Student: The target is a YlxR domain-containing protein: MVRRTRAVRTCVGCRQRASVQELLRFTAVGVEGDHVLRPDPDRRLPGRGAHLHPDPACLALAQRRRAFGRALRIGGVPDTDGLARHIEASPPTSGHPDRTRVASKVGRPT

The starting minibinder is: PLSEEDILEIQDEMDDGIEQFDYYMDNGIPIPDAMFKDIEDLMSIIKKYPKYFGKYYDKFKRILKIMKKLRKLRNQ

This is the structural model for those sequences.
Amino acid sequence: MVRRTRAVRTCVGCRQRASVQELLRFTAVGVEGDHVLRPDPDRRLPGRGAHLHPDPACLALAQRRRAFGRALRIGGVPDTDGLARHIEASPPTSGHPDRTRVASKVGRPT
Amino acid sequence: PLSEEDILEIQDEMDDGIEQFDYYMDNGIPIPDAMFKDIEDLMSIIKKYPKYFGKYYDKFKRILKIMKKLRKLRNQ
């Protein structure tokens, strides 16, 4: 079965919409007050899910904004360790050009 | 009234719910009770805000009909 790879979702960290190919889906497991966030990179886990760029900056933004409770409709502060470890274990692709960007005057946002 | 941000997030939930149901059905995986409850909760949202989510009504109605039939067979 081909997944819906053309679908677009909102990153709960930076609030930008992106392709599901660029986002990590995750779910909450557990009971009220004891939720754990579980990464769902294959988009196969049942239940309410949310999406996040697999980037420590977007995870930190989501934590700071307390976005997980709203997005997943859960109470309390969930344990994010599993999600964080998954993001850390997913190194940037070796061909990604942004890490070696030459600082020219053209196109640099500030 | 719901904000544009709330509407988009709930639409993402609706689309996720449909995608997860289709995956389980296509792969013959038994429907968990948690998925059943989540689909019922989403249907309640559709009914509460038909202006924003009425487009999902027929799809979710069909899904719930299938899930109820499967649950009935499981209890036999």

All structures and binding effects here are computed rather than measured.

Does the first swap, D12V, give the binder better predicted affinity than the starting design, our reference?

Tutor: No, poorer predicted affinity. In the binder's first helix, D12 rests against target R9, hydrogen-bonds to the backbone of T10 and forms a salt bridge with R17. Valine's side chain can make neither polar interaction, and the variant cannot be placed reliably on the target.

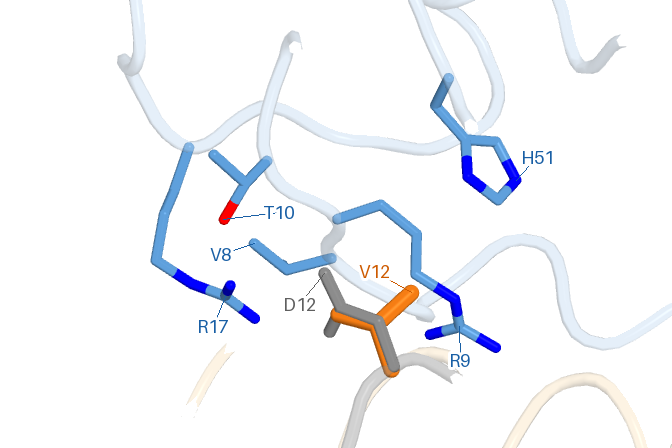
D12V overlaid on the reference pose near target R9, T10 and R17, with the old side chain gray, the new one orange and target residues blue. The close-ups each come from a single predicted structure, whose polar contacts are dashed; the text follows the consensus of the predictions, so the two can differ.

Student: Consider Y24D. Does it raise, lower, or preserve binding?

Tutor: It lowers predicted binding. Y24, also in the first helix, lies against target P46, and aromatic rings pair well with proline. No dependable binding position emerges with aspartate, possibly because a short, charged group cannot replace that surface.

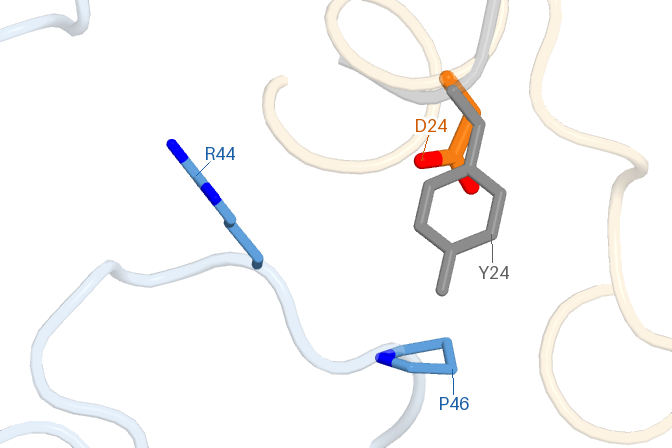
Y24D overlaid on the reference pose near target R44 and P46.

Student: Give me a call on D12N: keep, cut, or indifferent?

Tutor: Cut; modelled binding worsens. Asparagine retains aspartate's size and can hydrogen-bond, but lacks the charge for a salt bridge with target R17. That suggests the charge matters, though the variant's placement is too uncertain to show which contacts survive.

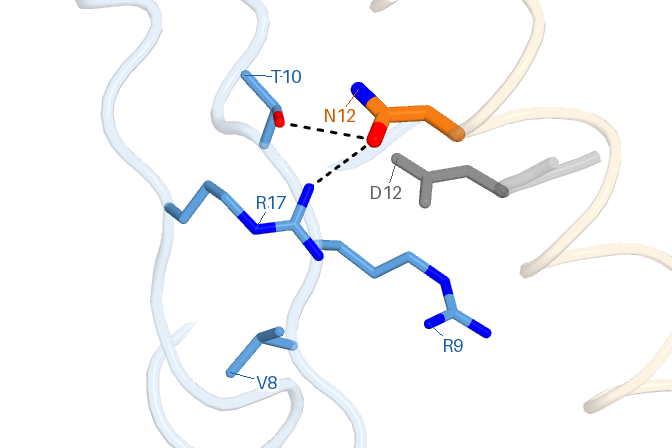
D12N beside target R9, T10 and R17.

Student: Does I45W give better affinity than the reference has?

Tutor: No, predicted affinity is about equal. I45, in the binder's second helix, only grazes target R73. Tryptophan settles against that arginine, and binder D38 gains contact with target R48, but the added contact brings no clear benefit. I45 stays.

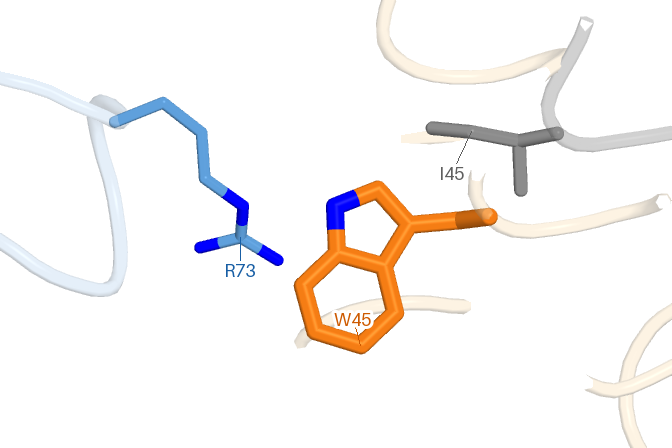
I45W beside target R73.

Student: Does D16M raise, lower, or preserve binding?

Tutor: It is predicted to lower it. D16, in the first helix, forms a salt bridge with target R25. Neutral methionine cannot preserve that pairing, which may be why the variant has no well-defined position on the target.

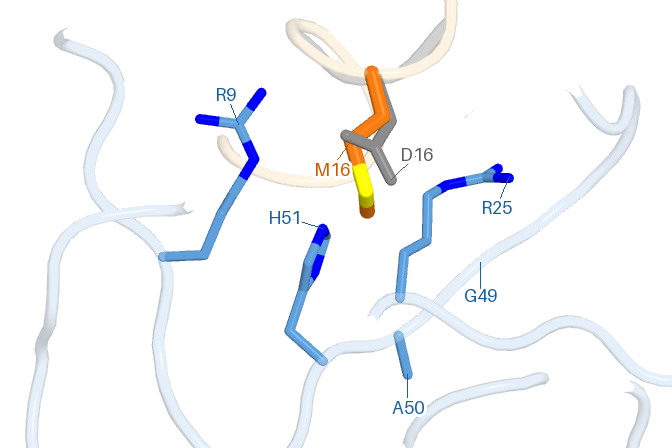
D16M overlaid on the reference pose near target R9, R25 and H51.

Student: Keep, cut, or indifferent on D12A?

Tutor: Cut; computed binding worsens. Alanine removes the carboxylate that engages target T10 and R17, and the docking becomes uncertain. Such a small residue is unlikely to crowd anything, so lost interactions are the likelier cause.

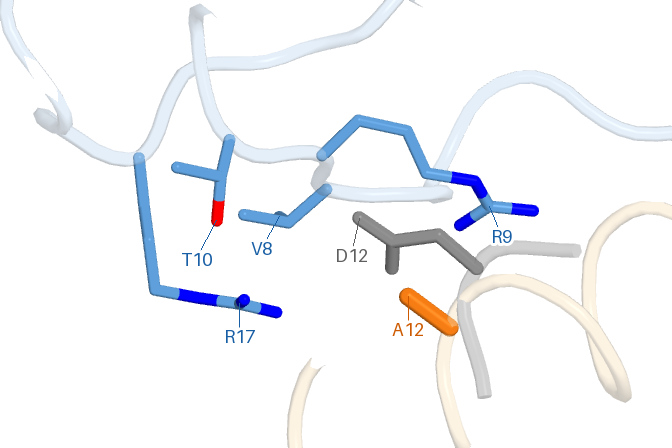
D12A with target R9, T10 and R17.

Student: Does E5R improve affinity over the reference?

Tutor: No, expected affinity is poorer. E5, early in the first helix, lies along target R15 and forms a salt bridge with it. Arginine would turn that attraction into repulsion, although there is no trustworthy arrangement of the complex to confirm this.

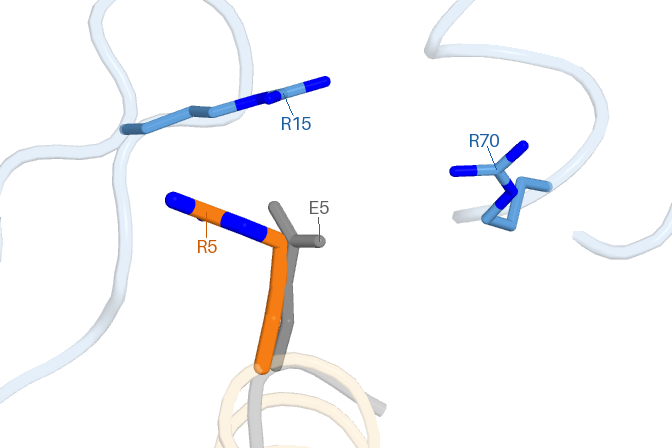
E5R near target R15 and R70.

Student: Consider D12W. Does binding rise, fall, or hold?

Tutor: It falls in the prediction, and the binder's placement is again unreliable. Tryptophan offers plenty of surface, but that apparently cannot substitute for aspartate's bonds to target T10 and R17. The starting design is still the reference.

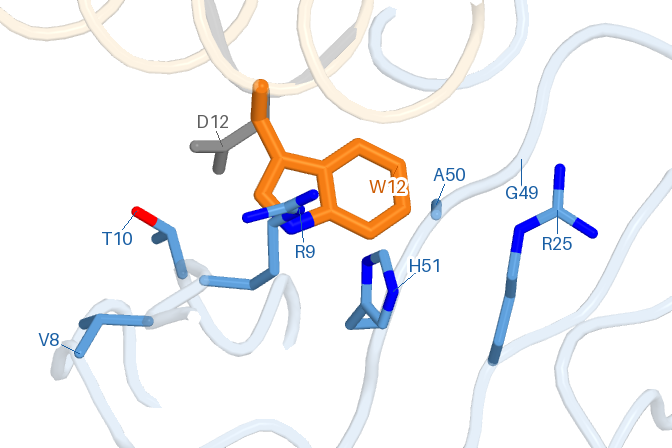
D12W overlaid on the reference pose near target R9, T10, R25 and H51.

Student: What is your call on I10V?

Tutor: Indifferent; predicted binding is flat. This first-helix position only brushes target R73 with either side chain, so trimming a methyl group changes little at the interface. I10 stays.

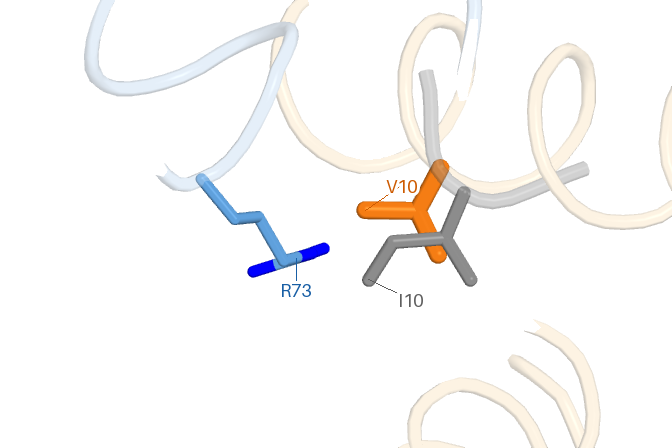
I10V beside target R73.

Student: Does E9F give better affinity than the reference has?

Tutor: Yes, far better predicted affinity. E9, in the first helix, forms salt bridges with target R15 and R70. Phenylalanine gives those up and nestles against target T10, V12 and A71. Elsewhere, binder S3 gains a hydrogen bond to target R70, binder I10 meets target R73, and binder D16 pairs with target R43, while binder Q20 loses its hydrogen bond to that residue's backbone.

Covering a nonpolar patch is probably worth more here than salt bridges that compete with water. The E9F design becomes the reference.

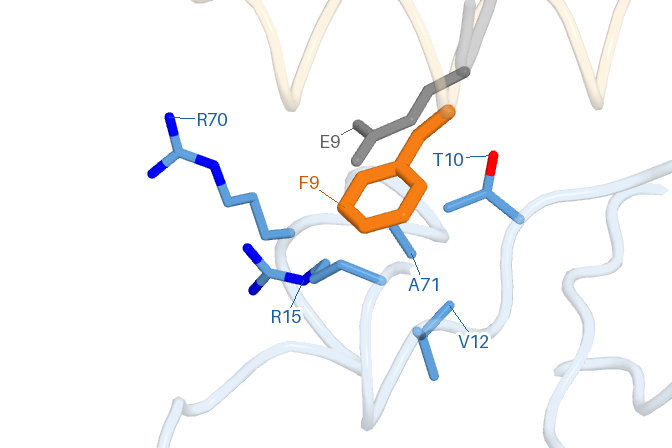
E9F among target T10, V12, R15, R70 and A71.

Student: Consider D6E. Does it raise, lower, or preserve binding?

Tutor: It preserves modelled binding. D6, in the first helix, has a salt bridge with target R70, whereas the longer glutamate finds no lasting partner. Binder S3 also loses its bond to R70, so these links seem to contribute little. D6 stays.

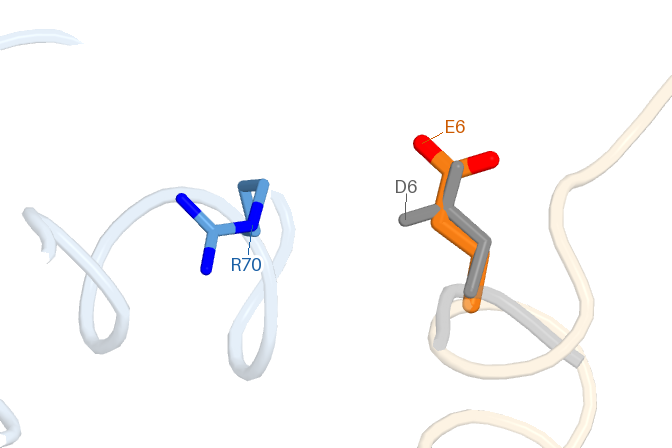
D6E beside target R70.

Student: Give me a call on F9S: keep, cut, or indifferent?

Tutor: Cut; predicted binding worsens greatly. Small, polar serine makes no consistent contact where phenylalanine covers target T10, V12 and A71. Binder S3 also lets go of target R70, and binder I10 and I45 of target R73. This supports the idea that the nonpolar patch needs covering.

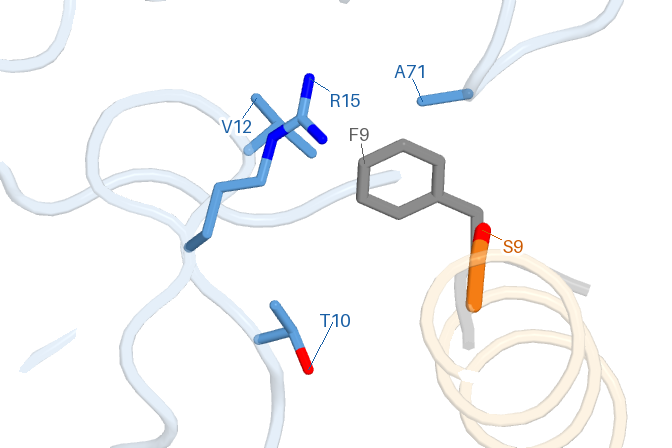
F9S near target T10, V12, R15 and A71.

Student: Does D38F give better affinity than the reference has?

Tutor: Yes, better computed affinity. D38, in the second helix, touches target G47 and hydrogen-bonds to the backbone of R48. Phenylalanine loses that bond but lies against both loop residues, and its flat ring plausibly suits the exposed glycine backbone and long arginine side chain.

The gain comes even though binder I10 and I45 lose contact with target R73, and binder Q20 loses a hydrogen bond to the backbone of target L45. D38F joins E9F in the reference.

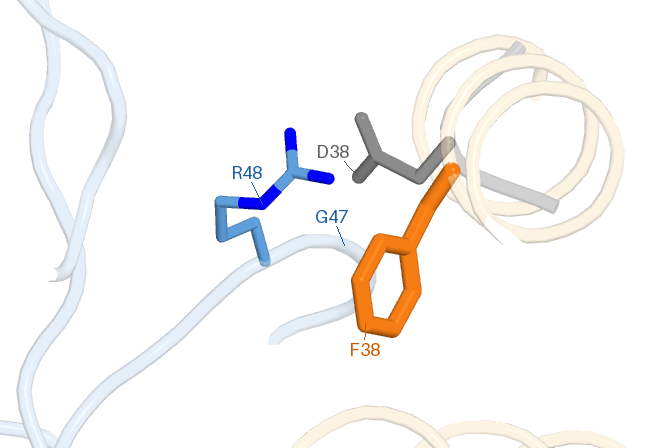
D38F beside target G47 and R48.

Student: What about E13R: does it raise, lower, or preserve binding?

Tutor: It sharply lowers predicted binding. E13, in the first helix, leans on target R48 and forms salt bridges with R48 and R73. Arginine still touches R73, but puts positive charge beside positive charge, a likely source of the penalty. Binder D16 also loses its bridge to target R43, while binder I45 regains contact with target R73.

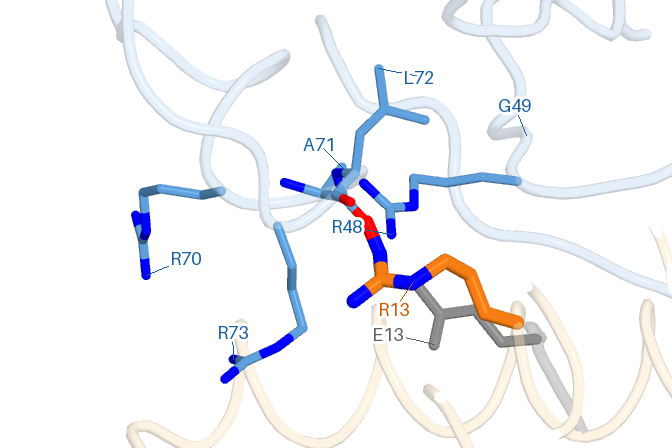
E13R near target R48, R70 and R73.

Student: Keep, cut, or indifferent on E13D?

Tutor: Keep; modelled binding improves. The shorter acid retains the contact and salt bridge with target R48 but gives up the bridge to R73. Binder A34 now meets target P46, and binder I45 meets target R73. Perhaps shortening the side chain lets the second helix seat better, though the contacts don't settle the cause. E13D enters the reference.

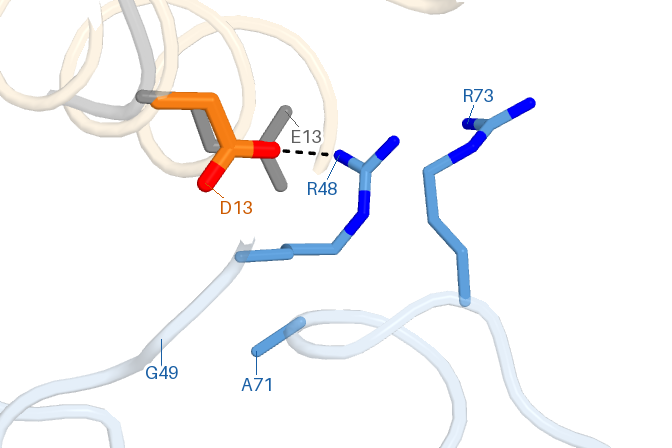
E13D near target R48, G49, A71 and R73.

Student: Does D12G give better affinity than this reference has?

Tutor: No, far poorer predicted affinity. Here D12 rests against target R9, hydrogen-bonds to the backbone and side chain of T10, and pairs with R17. Glycine leaves only a glancing touch on R9. Binder S3 and E5 lose their bonds to target R70, and binder D13 fits less closely against target R48. Losing the carboxylate probably explains much of this, and glycine may also loosen the helix.

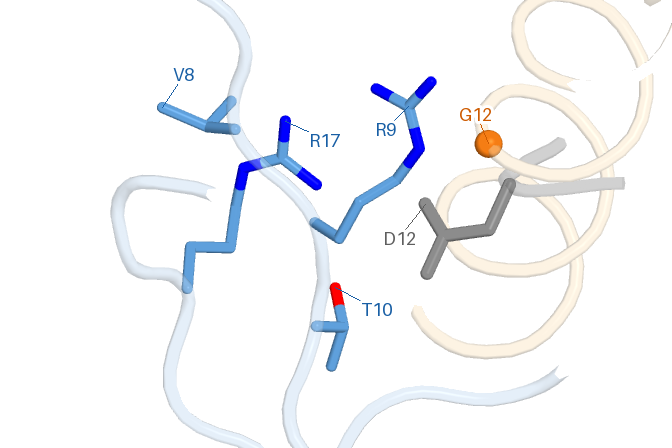
D12G with target R9, T10 and R17.

Student: Consider F9I. Does it raise, lower, or preserve binding?

Tutor: It preserves predicted binding. In this reference, F9 sits against target V12, R70 and A71, while isoleucine contacts T10 and A71. Binder Y23 gains contact with target M1, but binder S3 loses its bond to target R70 and binder D13 its close fit against target R48. A sizeable nonpolar side chain seems sufficient, even without a ring. F9 stays.

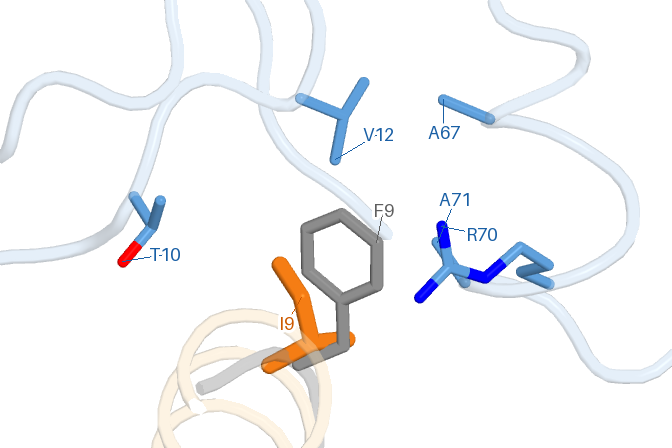
F9I among target T10, V12, A67, R70 and A71.

Student: Which design comes out best across the trials?

Tutor: The one carrying E9F+E13D+D38F, which is predicted to bind far better than the start and has a confidently modelled interface. Its sequence is: PLSEEDILFIQDDMDDGIEQFDYYMDNGIPIPDAMFKFIEDLMSIIKKYPKYFGKYYDKFKRILKIMKKLRKLRNQ

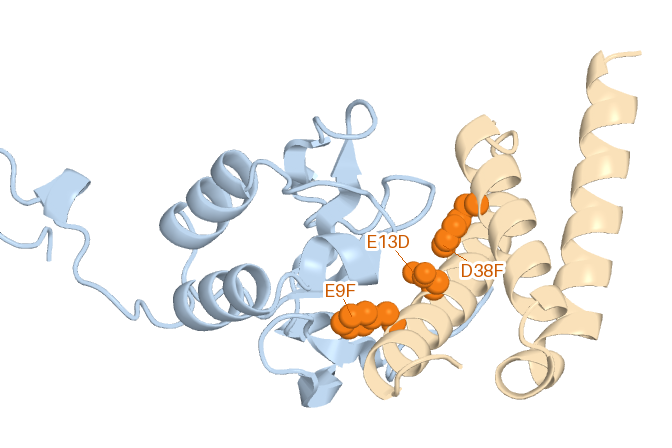
The final complex, with the target pale blue, the binder pale orange and the side chains of E9F+E13D+D38F as orange spheres.

Student: So what does this target want from a binder?

Tutor: The predictions favor an acidic first helix facing the target's arginines, combined with well-placed nonpolar side chains. Binder position 12 favors aspartate, which engages target T10 and R17; every replacement tried does worse, even asparagine. Position 13 favors an acid facing target R48, with aspartate ahead of glutamate. Binder E5 and D16 also look worth retaining, as does Y24, though each rests on a single swap.

At binder position 9, the predictions favor phenylalanine or isoleucine against the patch around target A71. At position 38, they favor phenylalanine over aspartate against target G47 and R48. The swaps tried at binder positions 6, 10 and 45 make little difference.

They argue against arginine at binder position 5 or 13, removing the acid at 12 or 16, and a small polar residue at 9. Even on this arginine-rich surface, they favor trading a salt bridge for nonpolar contact where a suitable patch lies within reach.